A binder for the ribosomal processing cysteine protease Prp of Bacillota has to cover a largely helical surface where hydrocarbon side chains lie among amides, hydroxyls and carboxylates. The chemical problem is to bury the greasy groups without leaving their polar neighbours stripped of water and short of partners. Every structure and outcome described here is computed, and none has been measured.

The target sequence: MIKATIYHNSRKQLCGYCISGHAGFAQKGEDIVCAAVSILAINTVNAIEQLTTTHFHCNANEQKGGYLKIILSDAEKGINHDTELLLKAMVMGLEDLSKEYKKYIRLNYEEV

The starting binder, a 79-residue miniprotein: GEKEEEEKEEDKKLKIADDFFPSHEDVPTVPEIVPVLLKKYRKFLREFKDEGDEKLFSKFLARFRKLAEKMFKRRAAAR

A model of the two together, with the target as the first chain:
């Protein structure tokens, strides 16, 4: 199962995410659920880096694999509109995948 | 200091992408889920009223497509 945790601040602005685990939808090489979640997560961090001025902290467990955590550096100052839009775009995709593949994706929201 | 850590963090992000996406062999070449997501994103693109937001989302979508295509091509080349 993939766990996707979406972080928000006290103002309800999206300010990060943590993706971990494996979907178990299919055998390795055929797990399209893992592939889709990975592309969404990677595209989002790259888009924030390339299309906005927002800085972030990235944490991964290289030994385990399947773990990615992104926390925006300026969450306490308020989140840039463009960055918030990019995070919302990722969440739209994750919510759609979660509805389609309920047994394989768990989507949670947490205040940081 | 801080800029060096940011550059190292960017390198970590690139390595994490490779590790999180276990290998090019493990990335499915099945085109079904990526086109489904693109179709839904294009539907959302038509709902934006702010021209700036629409343009930003379009860039996100274009980058999403390029990343998916890159991973598809790498898997095809490995065969």
């Amino acid at each position: 199962m993939i766990k996707a945790t979406i972080y928000h601040n006290s103002r309800k602005q999206l300010c990060g995410y943590c993706i971990s685990g494996h979907a178990g939808f299919a055998q390795k090489g055929e797990d399209i659920v893992c592939a889709a979640v990975s592309i969404l997560a990677i595209n989002t961090v790259n888009a924030i880096e390339q299309l906005t001025t927002t800085h972030f902290h990235c944490n991964a467990n290289e030994q385990k694999g399947g773990y990615l955590k992104i926390i925006l550096s300026d969450a306490e100052k308020g989140i840039n509109h463009d960055t918030e839009l990019l995070l919302k775009a990722m969440v739209m995709g994750l919510e759609d995948l979660s509805k389609e593949y309920k047994k394989y994706i768990r989507l949670n929201y947490e205040e940081v | 200091g801080e800029k060096e850590e940011e550059e190292k963090e960017e390198d970590k992000k690139l390595k994490i992408a490779d590790d999180f996406f276990p290998s090019h062999e493990d990335v499915p070449t099945v085109p079904e889920i990526v086109p489904v997501l693109l179709k839904k994103y294009r539907k959302f693109l038509r709902e934006f009223k702010d021209e700036g937001d629409e343009k930003l989302f379009s860039k996100f979508l274009a980058r999403f497509r390029k990343l998916a295509e890159k991973m598809f091509k790498r898997r095809a080349a490995a065969r």

Mutations always refer to the binder. Each variant is built on, and compared with, the best design so far, called the baseline.

From what the model says, Leu37 to Ala with Phe64 to Trp likely diminishes binding. The variant has no reliable placement on the target. In the baseline, Leu37 grazes the target from the second helix, while Phe64, in the third, lies against target Ile39, Leu40 and Asn43. The larger indole may not fit there, but the two mutations cannot be separated. Neither is kept.

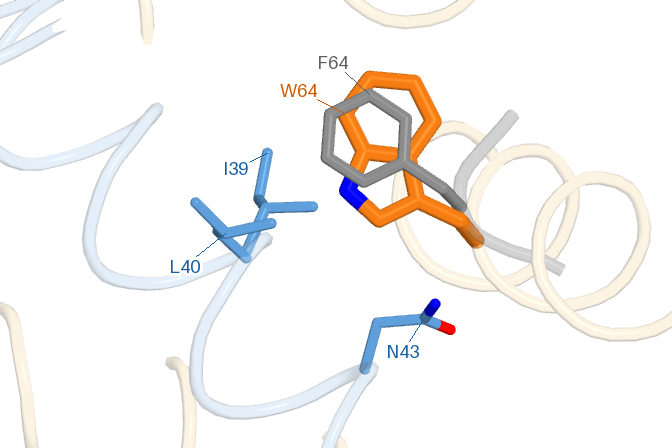
Phe64 to Trp beside target Ile39, Leu40 and Asn43, with the old side chain gray, the new one orange and target residues blue. Dashes in these pictures mark polar contacts in a single prediction; the text counts only contacts that most of the models share.

The variant with Glu10 to Arg, Phe20 to Leu and Arg63 to Gln shows essentially unchanged predicted binding. Arg10 removes a like-charge pairing with target Glu49 but finds no steady partner. Leu20 gives up the ring's contact with target Ile19, and Gln63 hydrogen-bonds to target Gln50. Small gains and losses may cancel, and the baseline stands.

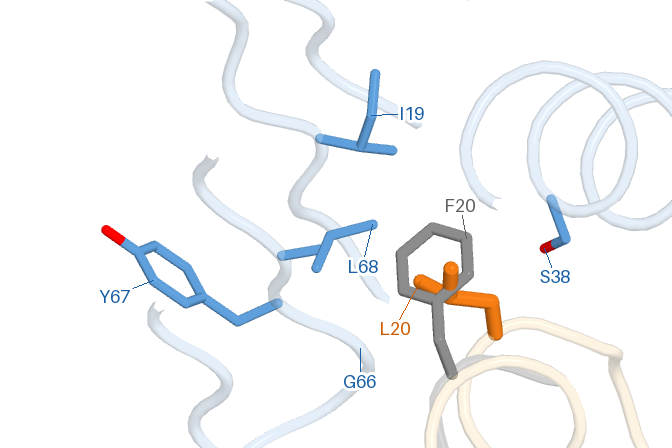
Phe20 to Leu, with target Ile19, Ser38, Gly66 and Leu68.

If Val27 to Thr and Tyr41 to Leu are introduced, binding is expected to improve. Loop position 27 has no steady target contact with either side chain. Tyr41 rests on target Leu40 and Ala89 and hydrogen-bonds to the latter's backbone, whereas Leu41 only brushes this patch. The thinner contacts do not explain the gain, though a smaller side chain might let the helices settle better. Both mutations enter the baseline.

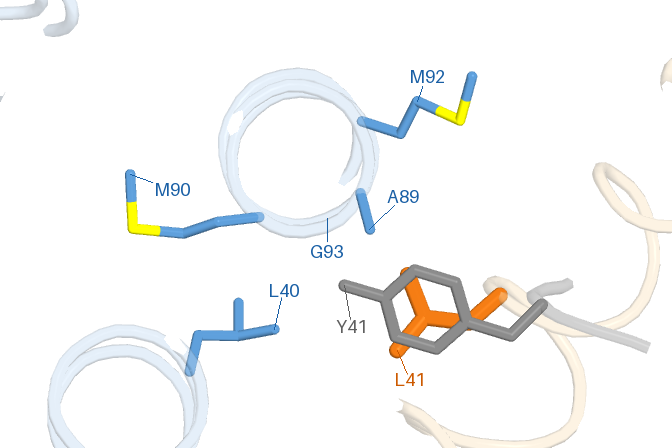
Tyr41 to Leu near target Leu40, Ala89, Met92 and Gly93.

The model suggests that Ile33 to Met, Leu41 to Tyr, Leu67 to Trp and Ala68 to Tyr together sharply diminish binding. No dependable complex emerges. In the baseline, Ile33 meets target Ile32, and Leu67 and Ala68 face the target helix bearing Ile39, Ile42 and Asn43. Large rings there could crowd the interface, and restoring Tyr41 may add to the cost. The set is discarded.

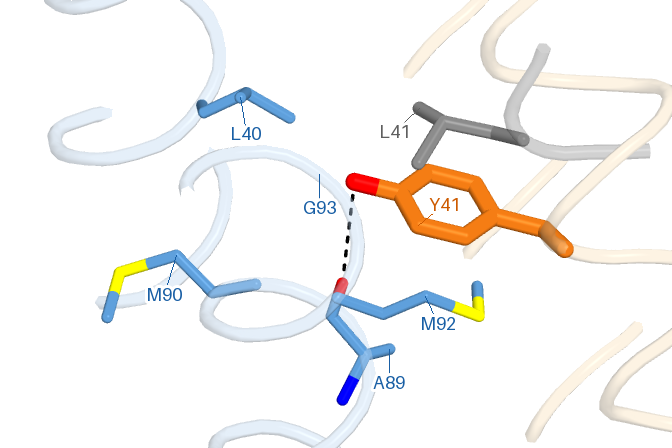
Leu41 to Tyr, with target Leu40, Ala89 and Met92.

The variant carrying Phe60 to Ser and Ala68 to Leu shows much poorer predicted binding, and its position is uncertain. Phe60 bridges two target helices, touching Asn43 and Thr44 on one and Leu86 and Ala89 on the other. Serine would leave much of that space empty, while Leu68 might press into target Ile39. The baseline is retained.

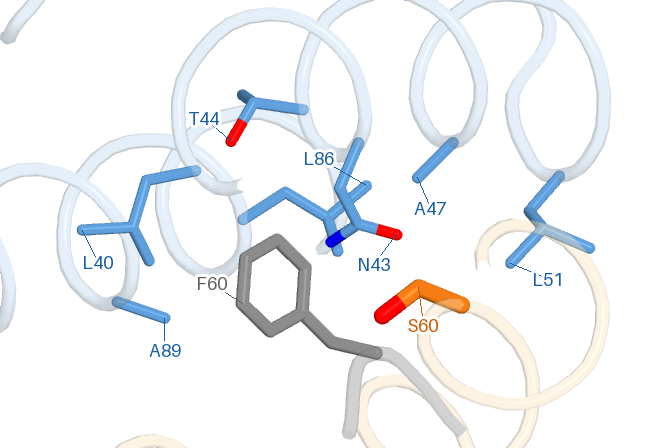
Phe60 to Ser among target Asn43, Thr44, Leu86 and Ala89.

With Phe20 to Met, Gly52 to Lys and Phe60 to Tyr, binding should improve, according to the prediction. Met20 covers the same patch as the ring it replaces, including target Ile19, Tyr67 and Leu68. Position 52 stays clear of the target. Tyr60 preserves the aromatic contacts and adds a hydrogen bond to target Thr44, a plausible but not isolated source of the gain. All three are carried forward.

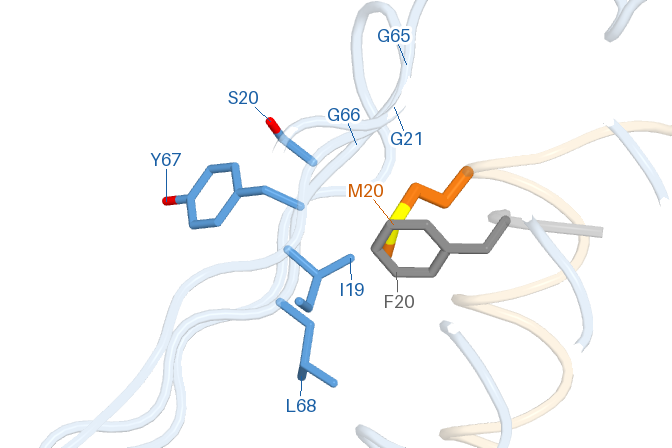
Phe20 to Met against target Ile19, Gly66, Tyr67 and Leu68.

By the model's account, combining Phe21 to Ile, Asp53 to Leu, Phe64 to Thr and Leu67 to Asn likely diminishes binding greatly. The binder cannot be placed with confidence. Loop residue Phe21 had touched target Ile2, Ile19 and Cys34, and Asp53 had hydrogen-bonded to target His81. Thr64 and Asn67 would also offer small polar groups to target Ile39 in place of hydrocarbon. Any of these changes could contribute, and none is kept.

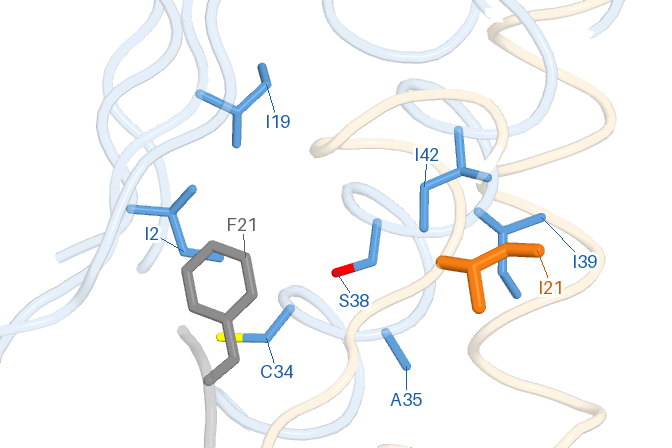
Phe21 to Ile, laid onto the earlier design's pose, with target Ile2, Ile19 and Cys34.

The variant with Leu37 to Phe, Phe44 to Ser, Leu56 to Asp and Lys59 to Arg shows far poorer predicted binding, without a settled pose. In the baseline, Leu37 lies along target Gly93 and Leu97, Phe44 covers target Met92, and both Leu56 and Lys59 meet target Leu51. Asp56 looks particularly costly, since it would put a carboxylate among target leucines and beside target Asp82. The baseline holds.

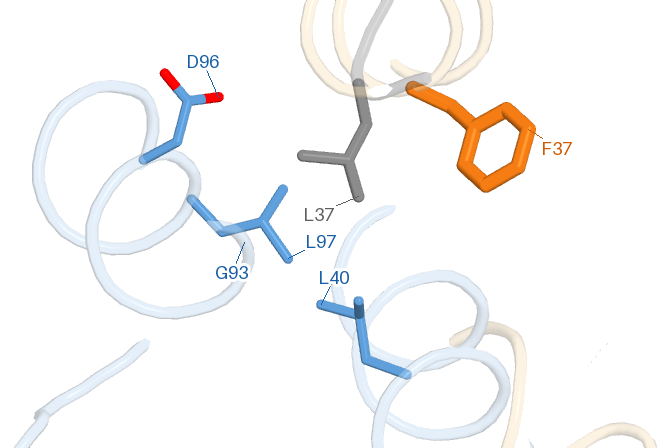
Leu37 to Phe, laid onto the earlier design's pose, with target Leu40, Gly93, Asp96 and Leu97.

If Phe21 to Leu, Thr29 to Glu, Lys40 to Arg and Phe64 to Tyr are introduced, binding is predicted to improve. Leu21 leaves the ring's former contacts and just reaches target Asp31, while position 29 has no steady partner before or after. Arg40 maintains the salt bridges to target Asp96 and Glu100. Tyr64 keeps the packing of Phe64 and adds a hydrogen bond to the backbone of target Ala36, which may help fix the ring in place. The four form the new baseline.

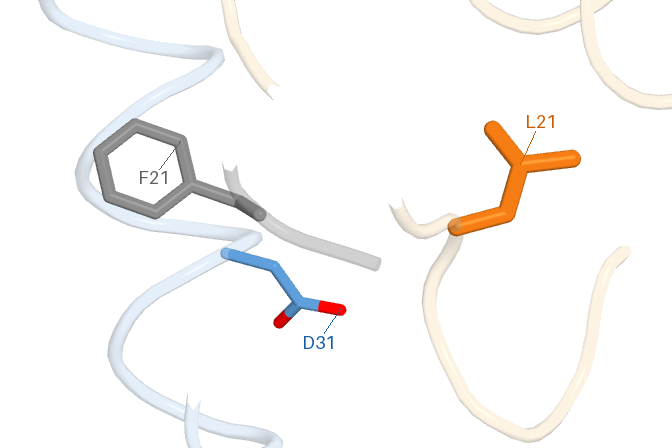
Phe21 to Leu near target Asp31, with the old binder laid onto the new pose.

From what the model says, Asp53 to Glu with Tyr60 to Leu likely diminishes binding severely. No trustworthy arrangement is found. Leucine can neither reproduce the hydrogen bond from Tyr60 to target Thr44 nor offer the same broad face. Glutamate keeps the charge at 53, but its extra carbon could spoil the approach to target His81. Both are dropped.

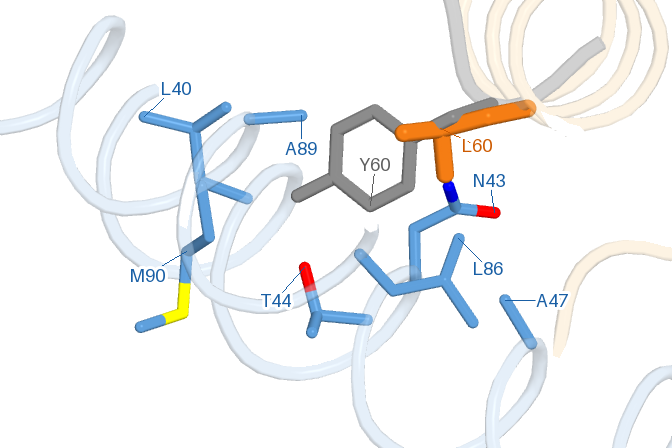
Tyr60 to Leu, with target Leu40, Thr44, Leu86 and Met90.

The Ala17 to Leu, Arg40 to Tyr variant shows much poorer binding in the model. Leu17, in the first helix, extends its contact from target Ser38 to Ile39. Tyr40 touches target Asp96 and Leu97 and hydrogen-bonds to Glu100, but cannot form salt bridges. Although binder Lys43 now pairs with target Asp96, the acidic patch may still need a cation at 40. The baseline is unchanged.

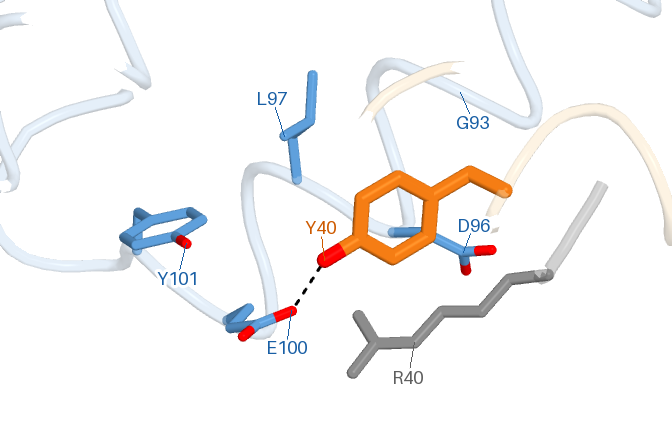
Arg40 to Tyr facing target Asp96, Leu97 and Glu100.

If Leu14 to Ile, Ile16 to Thr and Arg63 to Leu are made together, binding is expected to weaken greatly. The binder shifts: Ile14 comes onto target Val45 and Leu68, while position 16 moves from the edge of Tyr67 and Leu68 to graze Ile42. Leu63 trades a hydrogen bond to target Gln50 for contact with Ala47. The new hydrophobic contacts apparently do not compensate, and the variant is set aside.

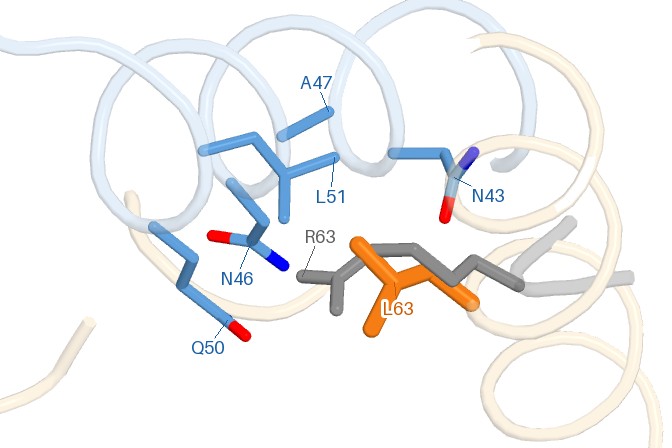
Arg63 to Leu near target Ala47, Gln50 and Leu51.

The model indicates that Leu37 to Phe with Leu41 to Ala likely diminishes binding by a wide margin. Phe37 leaves target Asp96 and Leu97 for Leu40 and Met92, and Ala41 scarcely reaches the Met92 that leucine covered. Binder Arg40 also loses its salt bridge to target Glu100. Bulk at one position seems not to replace bulk at the other, so both leucines stay.

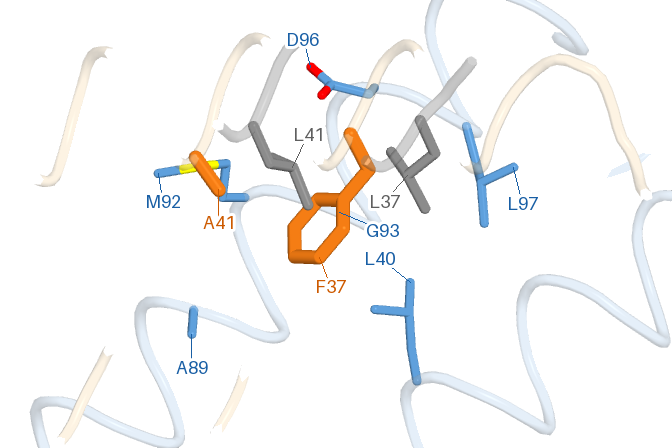
Leu37 to Phe and Leu41 to Ala, with target Leu40, Met92, Gly93 and Leu97.

The variant with Asp18 to Glu and Asp53 to Tyr shows far poorer predicted binding and no well-defined complex. Asp18 has no steady target contact, so suspicion falls on position 53. Tyrosine removes a charge near target Asp82, but may be too large to preserve the fit against target His81 and Leu85. Neither mutation is adopted.

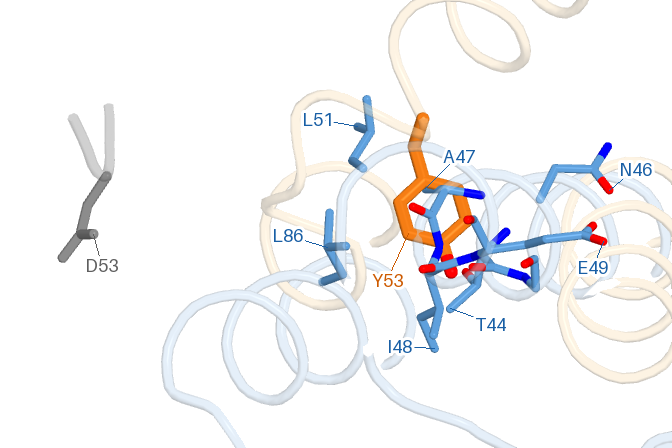
Asp53 to Tyr, laid onto the earlier design's pose, with target Thr44, Leu51 and Leu86.

If Glu9 to Leu and Lys13 to Tyr are introduced, modelled binding improves. Both sit in the first helix. Glu9 had no steady contact, whereas Leu9 leans on target Glu49. Lys13 touched target Ile42, but Tyr13 spreads across Ile42, Val45 and Asn46 and hydrogen-bonds to Glu49. A ring tipped with a hydroxyl appears well matched to this mixed surface. The pair joins the baseline.

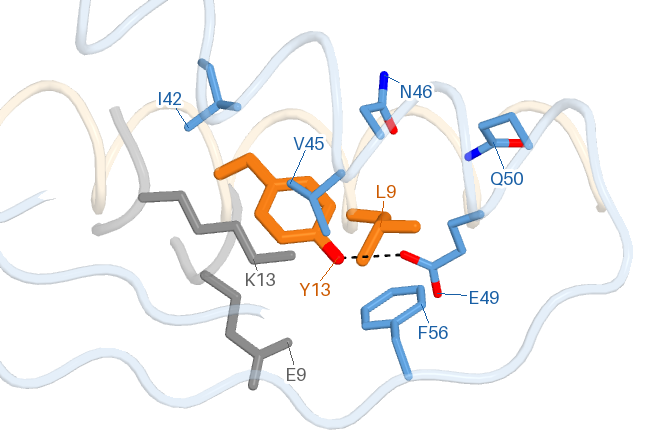
Lys13 to Tyr and Glu9 to Leu, with target Ile42, Val45, Asn46 and Glu49.

From what the model says, Phe44 to Glu with Leu67 to Val likely diminishes binding. Glu44 still meets target Met92, but brings a charge to a nonpolar partner. The shorter Val67 contacts target Ile39 in place of Ile42 and Asn43. Either could account for the loss, and neither is kept.

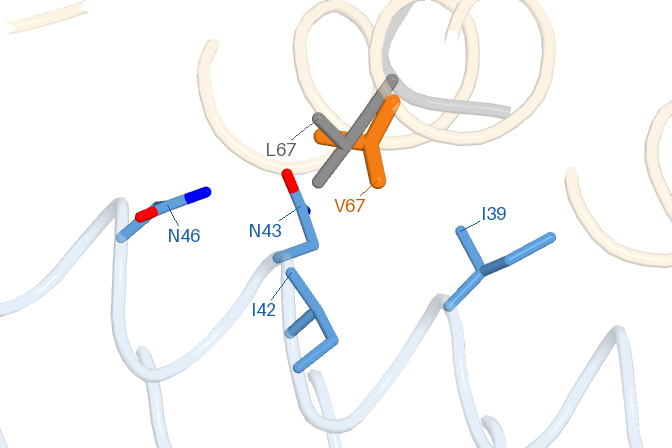
Leu67 to Val beside target Ile39, Ile42 and Asn43.

The best design overall is therefore the baseline completed by Leu9 and Tyr13. It is predicted to bind far better than the starting binder, with a confidently modelled interface.

Its sequence: GEKEEEEKLEDKYLKIADDMLPSHEDTPEVPEIVPVLLKRLRKFLREFKDEKDEKLFSKYLARYRKLAEKMFKRRAAAR

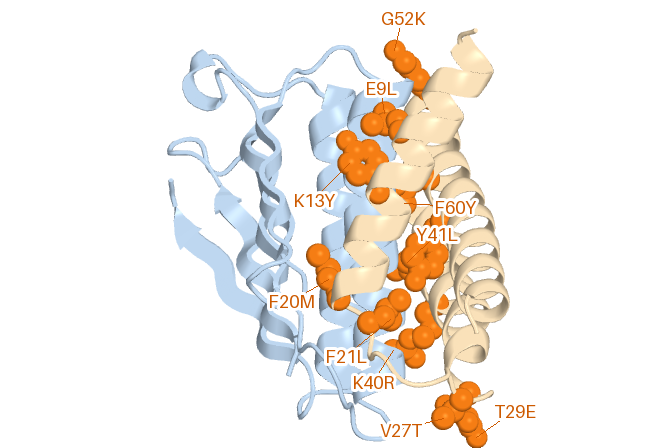
The final complex, with the target pale blue, the binder pale orange and side chains that differ from the start as orange spheres.

The predictions favor an interface carried by aromatic rings whose polar tips find partners: binder Tyr60 at target Thr44, Tyr64 at the backbone of target Ala36, and Tyr13 at target Glu49. Around these, they favor medium-sized nonpolar side chains at binder positions 20, 37, 41, 56 and 67, and Phe44 over target Met92. They also favor a cation at 40 opposite target Asp96, and aspartate at 53 beside target His81.

Because mutations came in groups, each preference is an inference. The predictions argue against removing the ring at 60, changing its size much at 64, putting large rings at 37, 67 or 68, and placing carboxylates against the target's hydrophobic patches.